# Shaping a Helical Minibinder for a Bacterial Clp R Domain Protein

The starting design was an 82-residue minibinder with two helices, and its target was a bacterial Clp R domain-containing protein. The model could not settle on how this binder sat against the target, so at first no contact could be trusted. Every structure and binding outcome here was predicted by computer, and none was measured in an assay.

Target sequence: MDDIFLPSGRLSPDILDEATATVLRESLAHTRATNWDSVRTPHLFMGLLAAPDSGVSSWAGRLGADLPGLLDQFRDLFNQENAEPVPPLLLNREFLSDNVIRLLRDAHGRAADSGRDRVTPMDLLITLFTTPNSIVAECFERIGVTAAKLTELAVLAERQAPA

Starting binder sequence: SMSEEEKEILKILKKIFSALASIKLKLFVRLRKIERRRKRRRSKKEKEEDEKEIKIIKKIKEILKEIMKEIFELIEEYEKKQ

Predicted complex (target, then binder):
């Protein structure tokens, strides 16, 4: 029995706050725009950058990152210009990669461990960087920013974000 | 489950991917710089040199795209074993 999916295969909307639901819709849109047949972890990151809540914006400020510029760079990195896949239509199990499913389960677990019943964008962001050998975090290593540093700044931004 | 050799291969694949990503980003920046200067008045020779450079950059970006896609898919296959 799968605790984040409804019997229909749809990702349960009950485990997402409104900001996270928006992030995931943006992730789906960016998956389509880059010509992938399922949402992969870089697309989750693109969603976070495209629809930043106050925590994500604070994290970017601490990092010194230009969010639109960073999003543009990641879109170029993963753009499959000549591919014509069957696009993902919904946030259903079949349209999410195994890594994305695992990440969502871990983020939901993080929310639960903190006494919350809904995943926030910061749950997604922190989980994305704390996954061992995260491919998104690895992209930052080339510019001298470690996964540990990305995580540290995200935790600080989360603690200081307004409720 | 993954052997120690498979874990090392996965680590190497991720480092290769990130190195190629860095190169692709530099080419992206270079291409936009060339495209901006093409909007200005330029000699016939300068236009020909820009066109040659744009063609080369786009060819390299396409090759990198194909390689990076294959490496990314392989990384995901290894990660299923974790």
């Amino acid at each position: 029995m799968d605790d984040i999916f409804l019997p229909s295969g749809r990702l349960s909307p009950d485990i997402l706050d409104e900001a996270t639901a928006t992030v995931l819709r943006e992730s789906l849109a960016h998956t389509r725009a880059t010509n992938w047949d399922s949402v992969r972890t870089p697309h989750l990151f693109m969603g976070l950058l495209a629809a930043p809540d106050s925590g994500v914006s604070s994290w970017a400020g601490r990092l010194g990152a230009d969010l639109p510029g960073l999003l543009d760079q990641f879109r170029d990195l993963f753009n499959q210009e000549n591919a014509e896949p069957v696009p993902p239509l919904l946030l259903n199990r079949e349209f999410l990669s195994d890594n994305v499913i695992r990440l969502l389960r871990d983020a939901h677990g993080r929310a639960a461990d903190s006494g919350r019943d809904r995943v926030t964008p910061m749950d997604l962001l922190i989980t994305l960087f704390t996954t061992p050998n995260s491919i998104v975090a690895e992209c930052f290593e080339r510019i001298g920013v470690t996964a540990a540093k990305l995580t540290e700044l995200a935790v600080l931004a989360e603690r200081q974000a307004p409720a | 489950s993954m052997s120690e050799e498979e874990k090392e291969i996965l680590k190497i694949l991720k480092k290769i991917f990130s190195a190629l990503a860095s190169i692709k980003l530099k080419l992206f920046v270079r291409l936009r710089k060339i495209e901006r200067r093409r909007k200005r008045r330029r000699s016939k020779k300068e236009k020909e040199e820009d066109e040659k450079e744009i063609k080369i950059i786009k060819k390299i970006k396409e090759i990198l795209k194909e390689i990076m896609k294959e490496i990314f898919e392989l990384i995901e296959e290894y990660e299923k074993k974790q």

Each step made one or more changes to the parent, meaning the best design so far, and was judged against it.

## 1. K14H+S18Y+E79S

Binder residues Lys14 and Ser18 lay in the first helix and Glu79 in the second, none with a known target partner. Our model estimated that K14H+S18Y+E79S diminished binding. The variant had no reliable placement either, so contacts could not explain the decline. The starting design remained the parent.

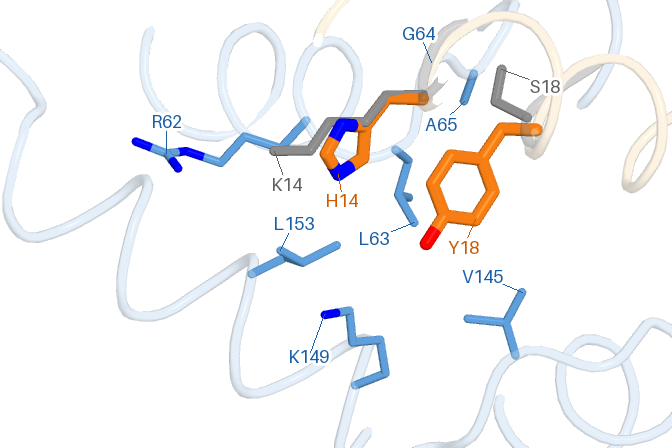
S18Y and K14H near target Arg62, Leu63, Gly64 and Ala65, with the old binder laid onto the new pose, old side chains gray, new ones orange and target residues blue. The close-ups each come from a single predicted structure, whose polar contacts are dashed; the description keeps to bonds found in a majority of the models.

## 2. E76D

This change shortened binder Glu76, a second-helix residue with no established contacts, while keeping its charge. The predicted annotation for E76D was affinity-reducing. The binder's position stayed uncertain, leaving no structural explanation, and the change was dropped.

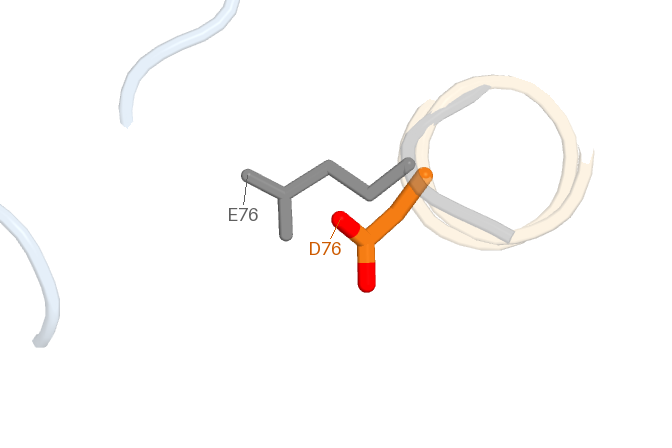
E76D, with the old binder laid onto the new pose and no target residue close enough to draw.

## 3. K15S

Binder Lys15, in the first helix and likewise without a known partner, became a small, uncharged serine. The predicted effect of K15S on affinity was strongly beneficial.

The binder now took a well-defined position, with the backbone of Ser15 hydrogen-bonded to target Arg142. Removing a long, positive side chain probably let the helix approach that arginine without crowding or repulsion. This variant became the parent.

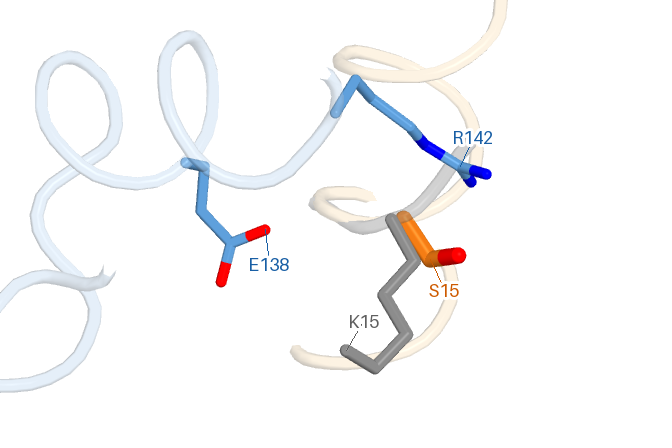
K15S with target Glu138 and Arg142.

## 4. S3T

Binder Ser3 lay in the N-terminal loop and made no lasting contact with the target. With S3T, predicted binding stayed about the same. Threonine found no partner either, so its extra methyl group presumably had nothing to act on. The parent was kept.

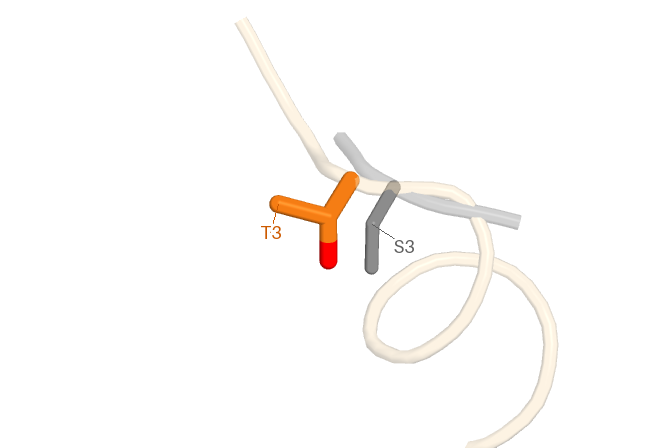
S3T, with no target residue close enough to draw.

## 5. V29E

Binder Val29, in the first helix, had no consistent contact with the target. Our model estimated that V29E boosted binding.

Glu29 formed a hydrogen bond with target Gln73. Glutamate is longer than valine and can accept a hydrogen bond from a glutamine amide, so it probably turned an idle position into a useful one. The change was carried forward.

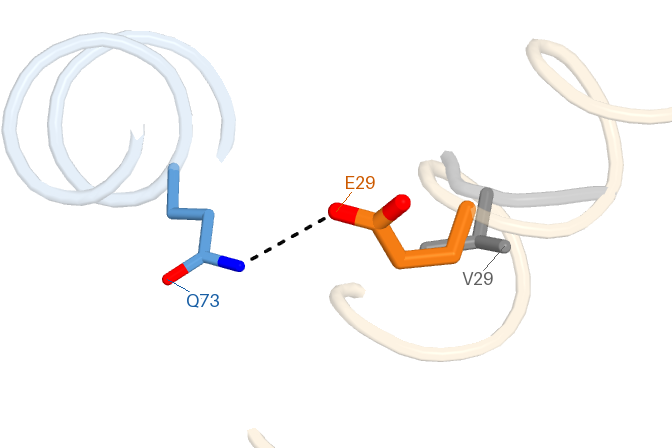
V29E with target Gln73.

## 6. K14M+S18G+E79T

In the binder's first helix, Lys14 lay against target Asn133 and Glu138 and hydrogen-bonded to the Asn133 backbone, while Ser18 touched Glu138 and hydrogen-bonded to Arg142. In the second helix, Glu79 rested against target Asn99 and hydrogen-bonded to it, and its backbone bonded to Arg102. The predicted annotation for K14M+S18G+E79T was affinity-enhancing.

Met14 lost the hydrogen bond but added target Ile135 to its packing partners. Gly18 only grazed Glu138 and Arg142, and Thr79 kept the hydrogen bonds to Asn99 and Arg102. Elsewhere, binder Leu10 met Asn133, Ile75 met Ile135 and Gln82 bonded to the Pro132 backbone, while Ser22 left Arg142.

Better nonpolar packing around Ile135 may have outweighed the lost bonds, but no single change could be credited. All three entered the parent.

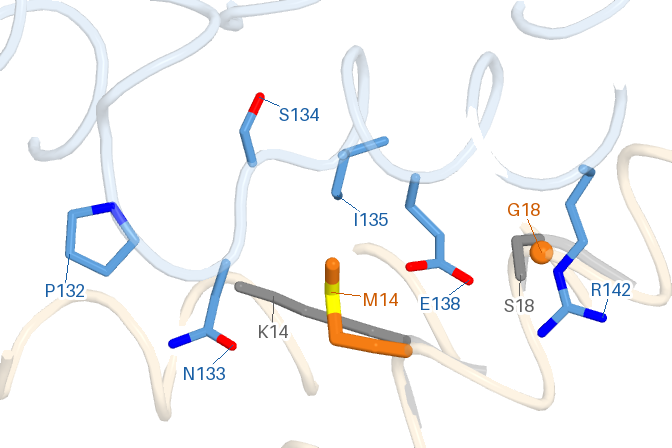
K14M and S18G with target Pro132, Asn133, Ser134, Ile135, Glu138 and Arg142.

## 7. E76P

In this parent, binder Glu76 formed a salt bridge with target Arg40 and a hydrogen bond with Asn99. The predicted effect of E76P on affinity was severely detrimental.

The model could no longer place the binder reliably. Proline offers neither interaction and, lacking a backbone amide hydrogen, tends to disrupt helices. Either problem could have contributed, and the change was discarded.

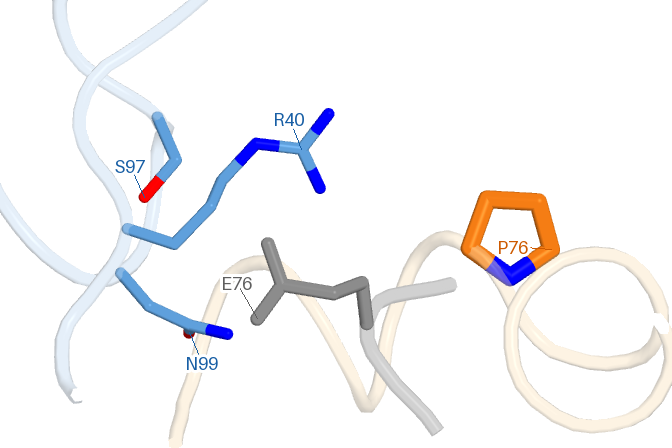
E76P laid onto the parent's pose, with target Arg40, Ser97 and Asn99.

## 8. K24L

Binder Lys24, in the first helix, leaned on target Leu77 and hydrogen-bonded to the backbones of Asp76 and Leu77. With K24L, binding was expected to stay roughly where it was.

Leu24 kept only the packing against Leu77. Binder Phe17 gained contact with target Cys139, Ala21 with Leu77, and Lys65 bonded to the Asp76 backbone. Meanwhile binder Met14 left Ile135, Leu25 left Leu77, and Ser15 lost a hydrogen bond to Arg142. Gains and losses apparently balanced, and Lys24 stayed.

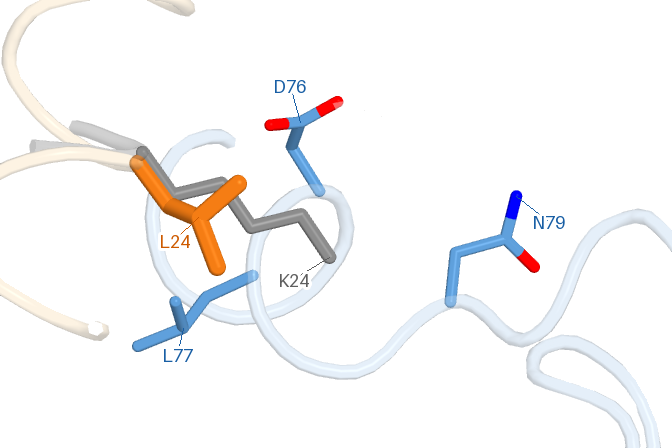
K24L with target Asp76, Leu77 and Asn79.

## 9. F72K

Binder Phe72, in the second helix, nestled among target Trp36, Arg40, Pro42, Phe78 and Ile135. Our model estimated that F72K greatly diminished binding.

No dependable pose remained. This largely nonpolar patch suits an aromatic ring, whereas lysine would probably fill it poorly and bring a positive charge next to Arg40. Phe72 was retained.

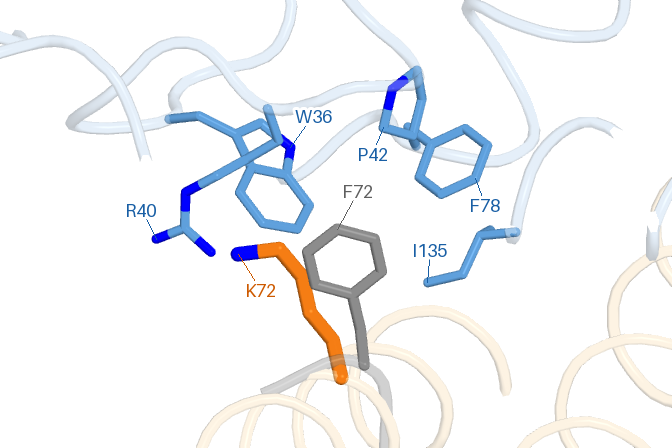
F72K laid onto the parent's pose, with target Trp36, Arg40, Pro42, Phe78 and Ile135.

## 10. A21V

Binder Ala21, in the first helix, only brushed target Leu77 and Cys139. The predicted annotation for A21V was essentially affinity-neutral.

Val21 packed against both residues and Arg142. Binder Phe17 also reached Cys139, Leu25 reached Arg142, and Lys65 made a backbone hydrogen bond to Gln80. However, Ser15 lost its bonds to Arg142, and Met14 left Ile135. Filling one gap seemed to loosen the fit further along the helix, and the parent stood.

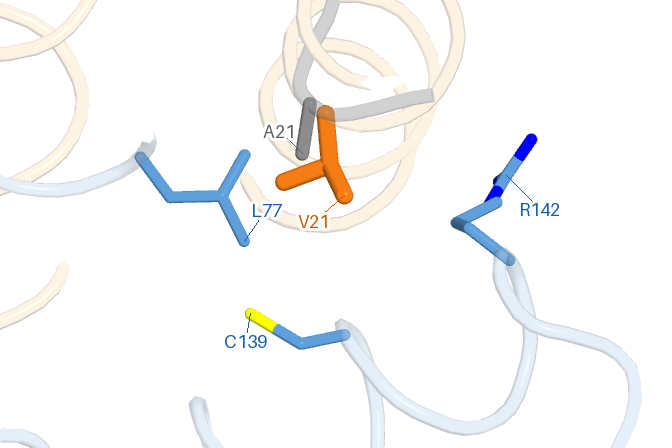
A21V with target Leu77, Cys139 and Arg142.

## 11. L10R+A19E+A21V

All three positions lay in the binder's first helix. Leu10 rested on target Asn133, Ala19 had glancing contact with Arg142, and Ala21 lightly touched Leu77 and Cys139. The predicted effect of L10R+A19E+A21V on affinity was detrimental.

Arg10 added a hydrogen bond to Asn133, Glu19 formed a salt bridge with Arg142, and Val21 packed as in step 10. Binder Gly18 and Leu25 also engaged Arg142, but Ser15 lost its bonds to that residue and Leu25 left Gln73.

A21V alone had been neutral despite also costing the Ser15 bonds, so the decline probably involved the other changes or the combination. The contacts did not explain it, a reminder that new polar bonds need not improve a design. The set was rejected.

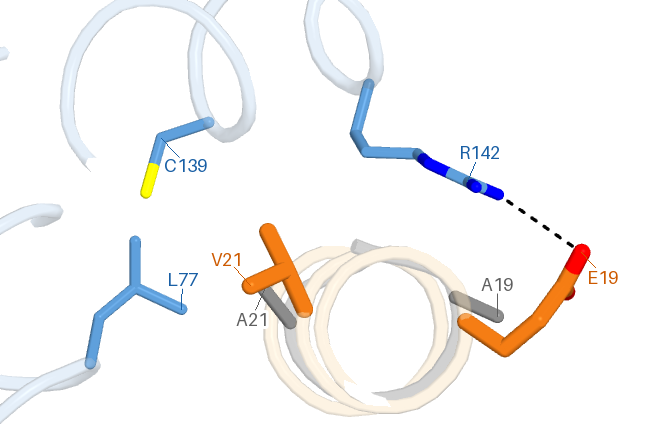
A21V and A19E with target Leu77, Cys139 and Arg142.

## 12. E73K

Binder Glu73, in the second helix, formed a salt bridge with target Arg40. With E73K, predicted binding went down.

Lys73 merely skimmed target Trp36. Binder Lys65 traded its packing against Gln80 for a salt bridge with Glu81, Glu76 settled against Arg40, and Lys69 left Trp36. Reversing the charge beside Arg40 was the likely cost, although the pose survived. Glu73 stayed.

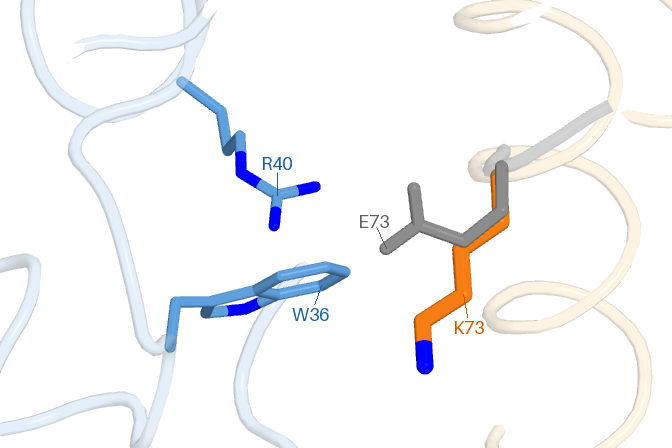
E73K with target Trp36 and Arg40.

## 13. M14V+K61H+E76T

Binder Met14 lay against target Asn133, Ile135 and Glu138. In the second helix, Lys61 formed a salt bridge with target Asp76, while binder Glu76 engaged Arg40 and Asn99. Our model estimated that M14V+K61H+E76T sharply diminished binding.

The binder's placement became uncertain. Valine has less reach than methionine, histidine is mostly uncharged, and threonine cannot form a salt bridge. Any of these might have mattered, and none was kept.

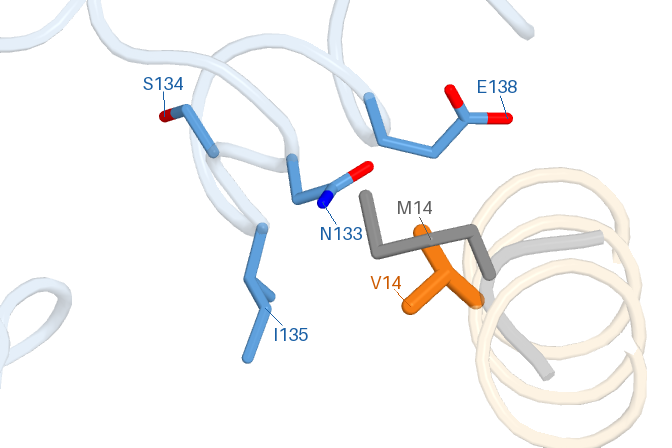
M14V with target Asn133, Ser134, Ile135 and Glu138.

## 14. E76R

This change put arginine in place of binder Glu76, the partner of target Arg40 and Asn99. The predicted annotation for E76R was strongly affinity-reducing.

The model found no convincing pose. Arginine suits a helix well, so the likelier explanation was electrostatic: attraction to Arg40 had become repulsion. The parent was unchanged.

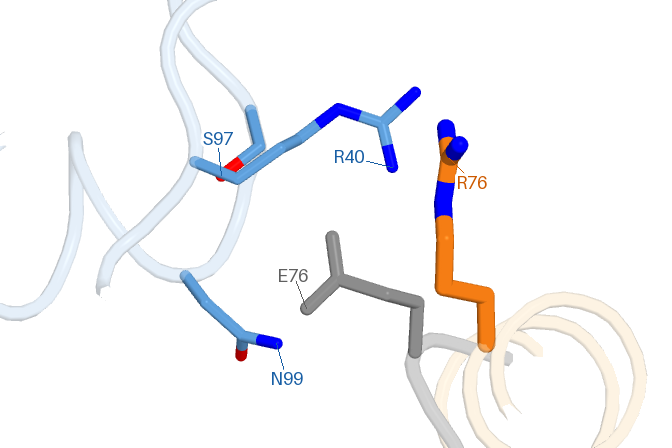
E76R laid onto the parent's pose, with target Arg40, Ser97 and Asn99.

## 15. E29W+F72M+E73R

Binder Glu29 hydrogen-bonded to target Gln73, Phe72 occupied the patch around Trp36 and Phe78, and Glu73 paired with Arg40. The predicted effect of E29W+F72M+E73R on affinity was heavily detrimental.

The binder again lacked a settled position. The set removed a hydrogen-bonding carboxylate, an aromatic ring and a favorable charge together, so it could not show whether methionine alone would serve at position 72. It was discarded.

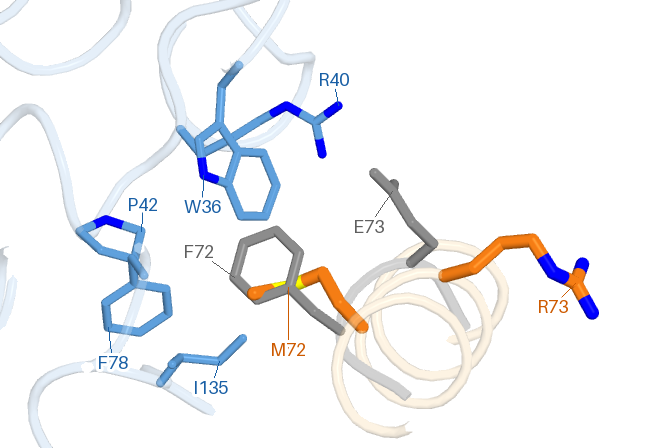
F72M and E73R laid onto the parent's pose, with target Trp36, Arg40, Pro42, Phe78 and Ile135.

## 16. F17L+A21V+F72D

Binder Phe17, in the first helix, lay against target Phe78 and Ile135, which Phe72 also touched from the second helix. Ala21 just reached Leu77 and Cys139. With F17L+A21V+F72D, predicted binding fell steeply.

No trustworthy pose emerged. Given steps 9 and 10, putting a charged aspartate into the nonpolar patch was the leading suspect, though losing the Phe17 ring may have added to the damage. The parent was retained.

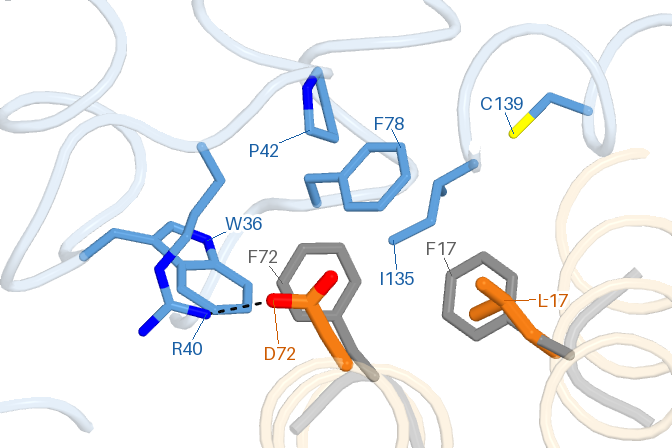
F72D and F17L with target Trp36, Arg40, Pro42, Phe78, Ile135 and Cys139.

## 17. E76K

Lysine replaced binder Glu76, which bridged to target Arg40 and hydrogen-bonded to Asn99. Our model estimated that E76K greatly diminished binding.

The pose was lost, as with arginine and proline, suggesting a need for an acid facing Arg40. Aspartate had also fared worse in step 2, so length might matter too, although that comparison lacked a reliable pose. Glu76 stayed.

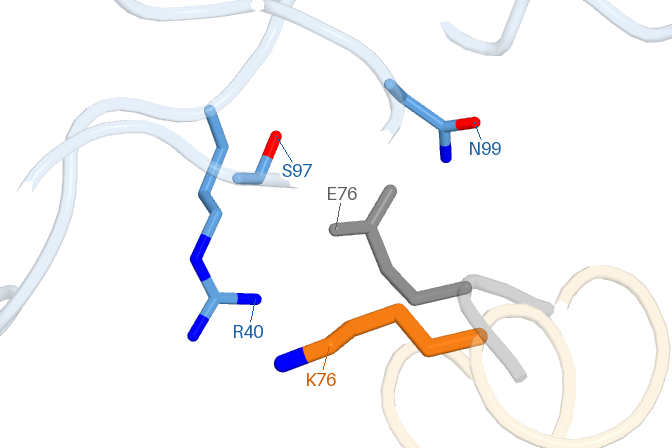
E76K laid onto the parent's pose, with target Arg40, Ser97 and Asn99.

## The best design

The best design came from step 6 and carried K14M+K15S+S18G+V29E+E79T. It had a confidently modelled interface and was predicted to bind far better than the start.

Final binder sequence: SMSEEEKEILKILMSIFGALASIKLKLFERLRKIERRRKRRRSKKEKEEDEKEIKIIKKIKEILKEIMKEIFELIEEYTKKQ

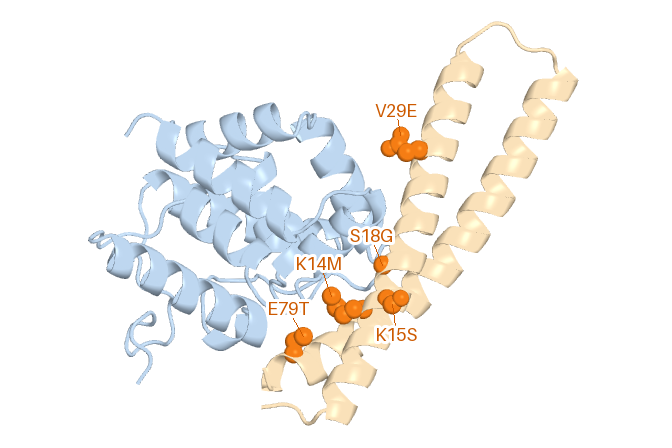
The whole final complex, with the target pale blue, the binder pale orange and side chains that differ from the start as orange spheres.

## What this target wants from a binder

The predictions favored a nonpolar center with matching charges around it. Binder Phe72 filled the patch formed by target Trp36, Arg40, Pro42, Phe78 and Ile135, supported by Phe17, Met14 and Ile75 around Ile135. Beside it, glutamates were preferred at binder positions 73 and 76, both facing Arg40, with Glu76 the more sensitive to charge reversal.

On the first helix, the predictions favored serine over lysine at position 15, near target Arg142, and a glutamate at 29 to reach Gln73. Met14, Gly18 and Thr79 were favored only as a group. Binder Leu25 and Phe28 covered the target helix around Gln73, while Lys61 and Lys80 paired with target Asp76 and Asp98, though none of these four was tested alone.

The predictions argued against charge at binder position 72, positive residues at 73 or 76, and proline at 76. Extra bulk at 21 or leucine at 24 merely exchanged one set of contacts for another.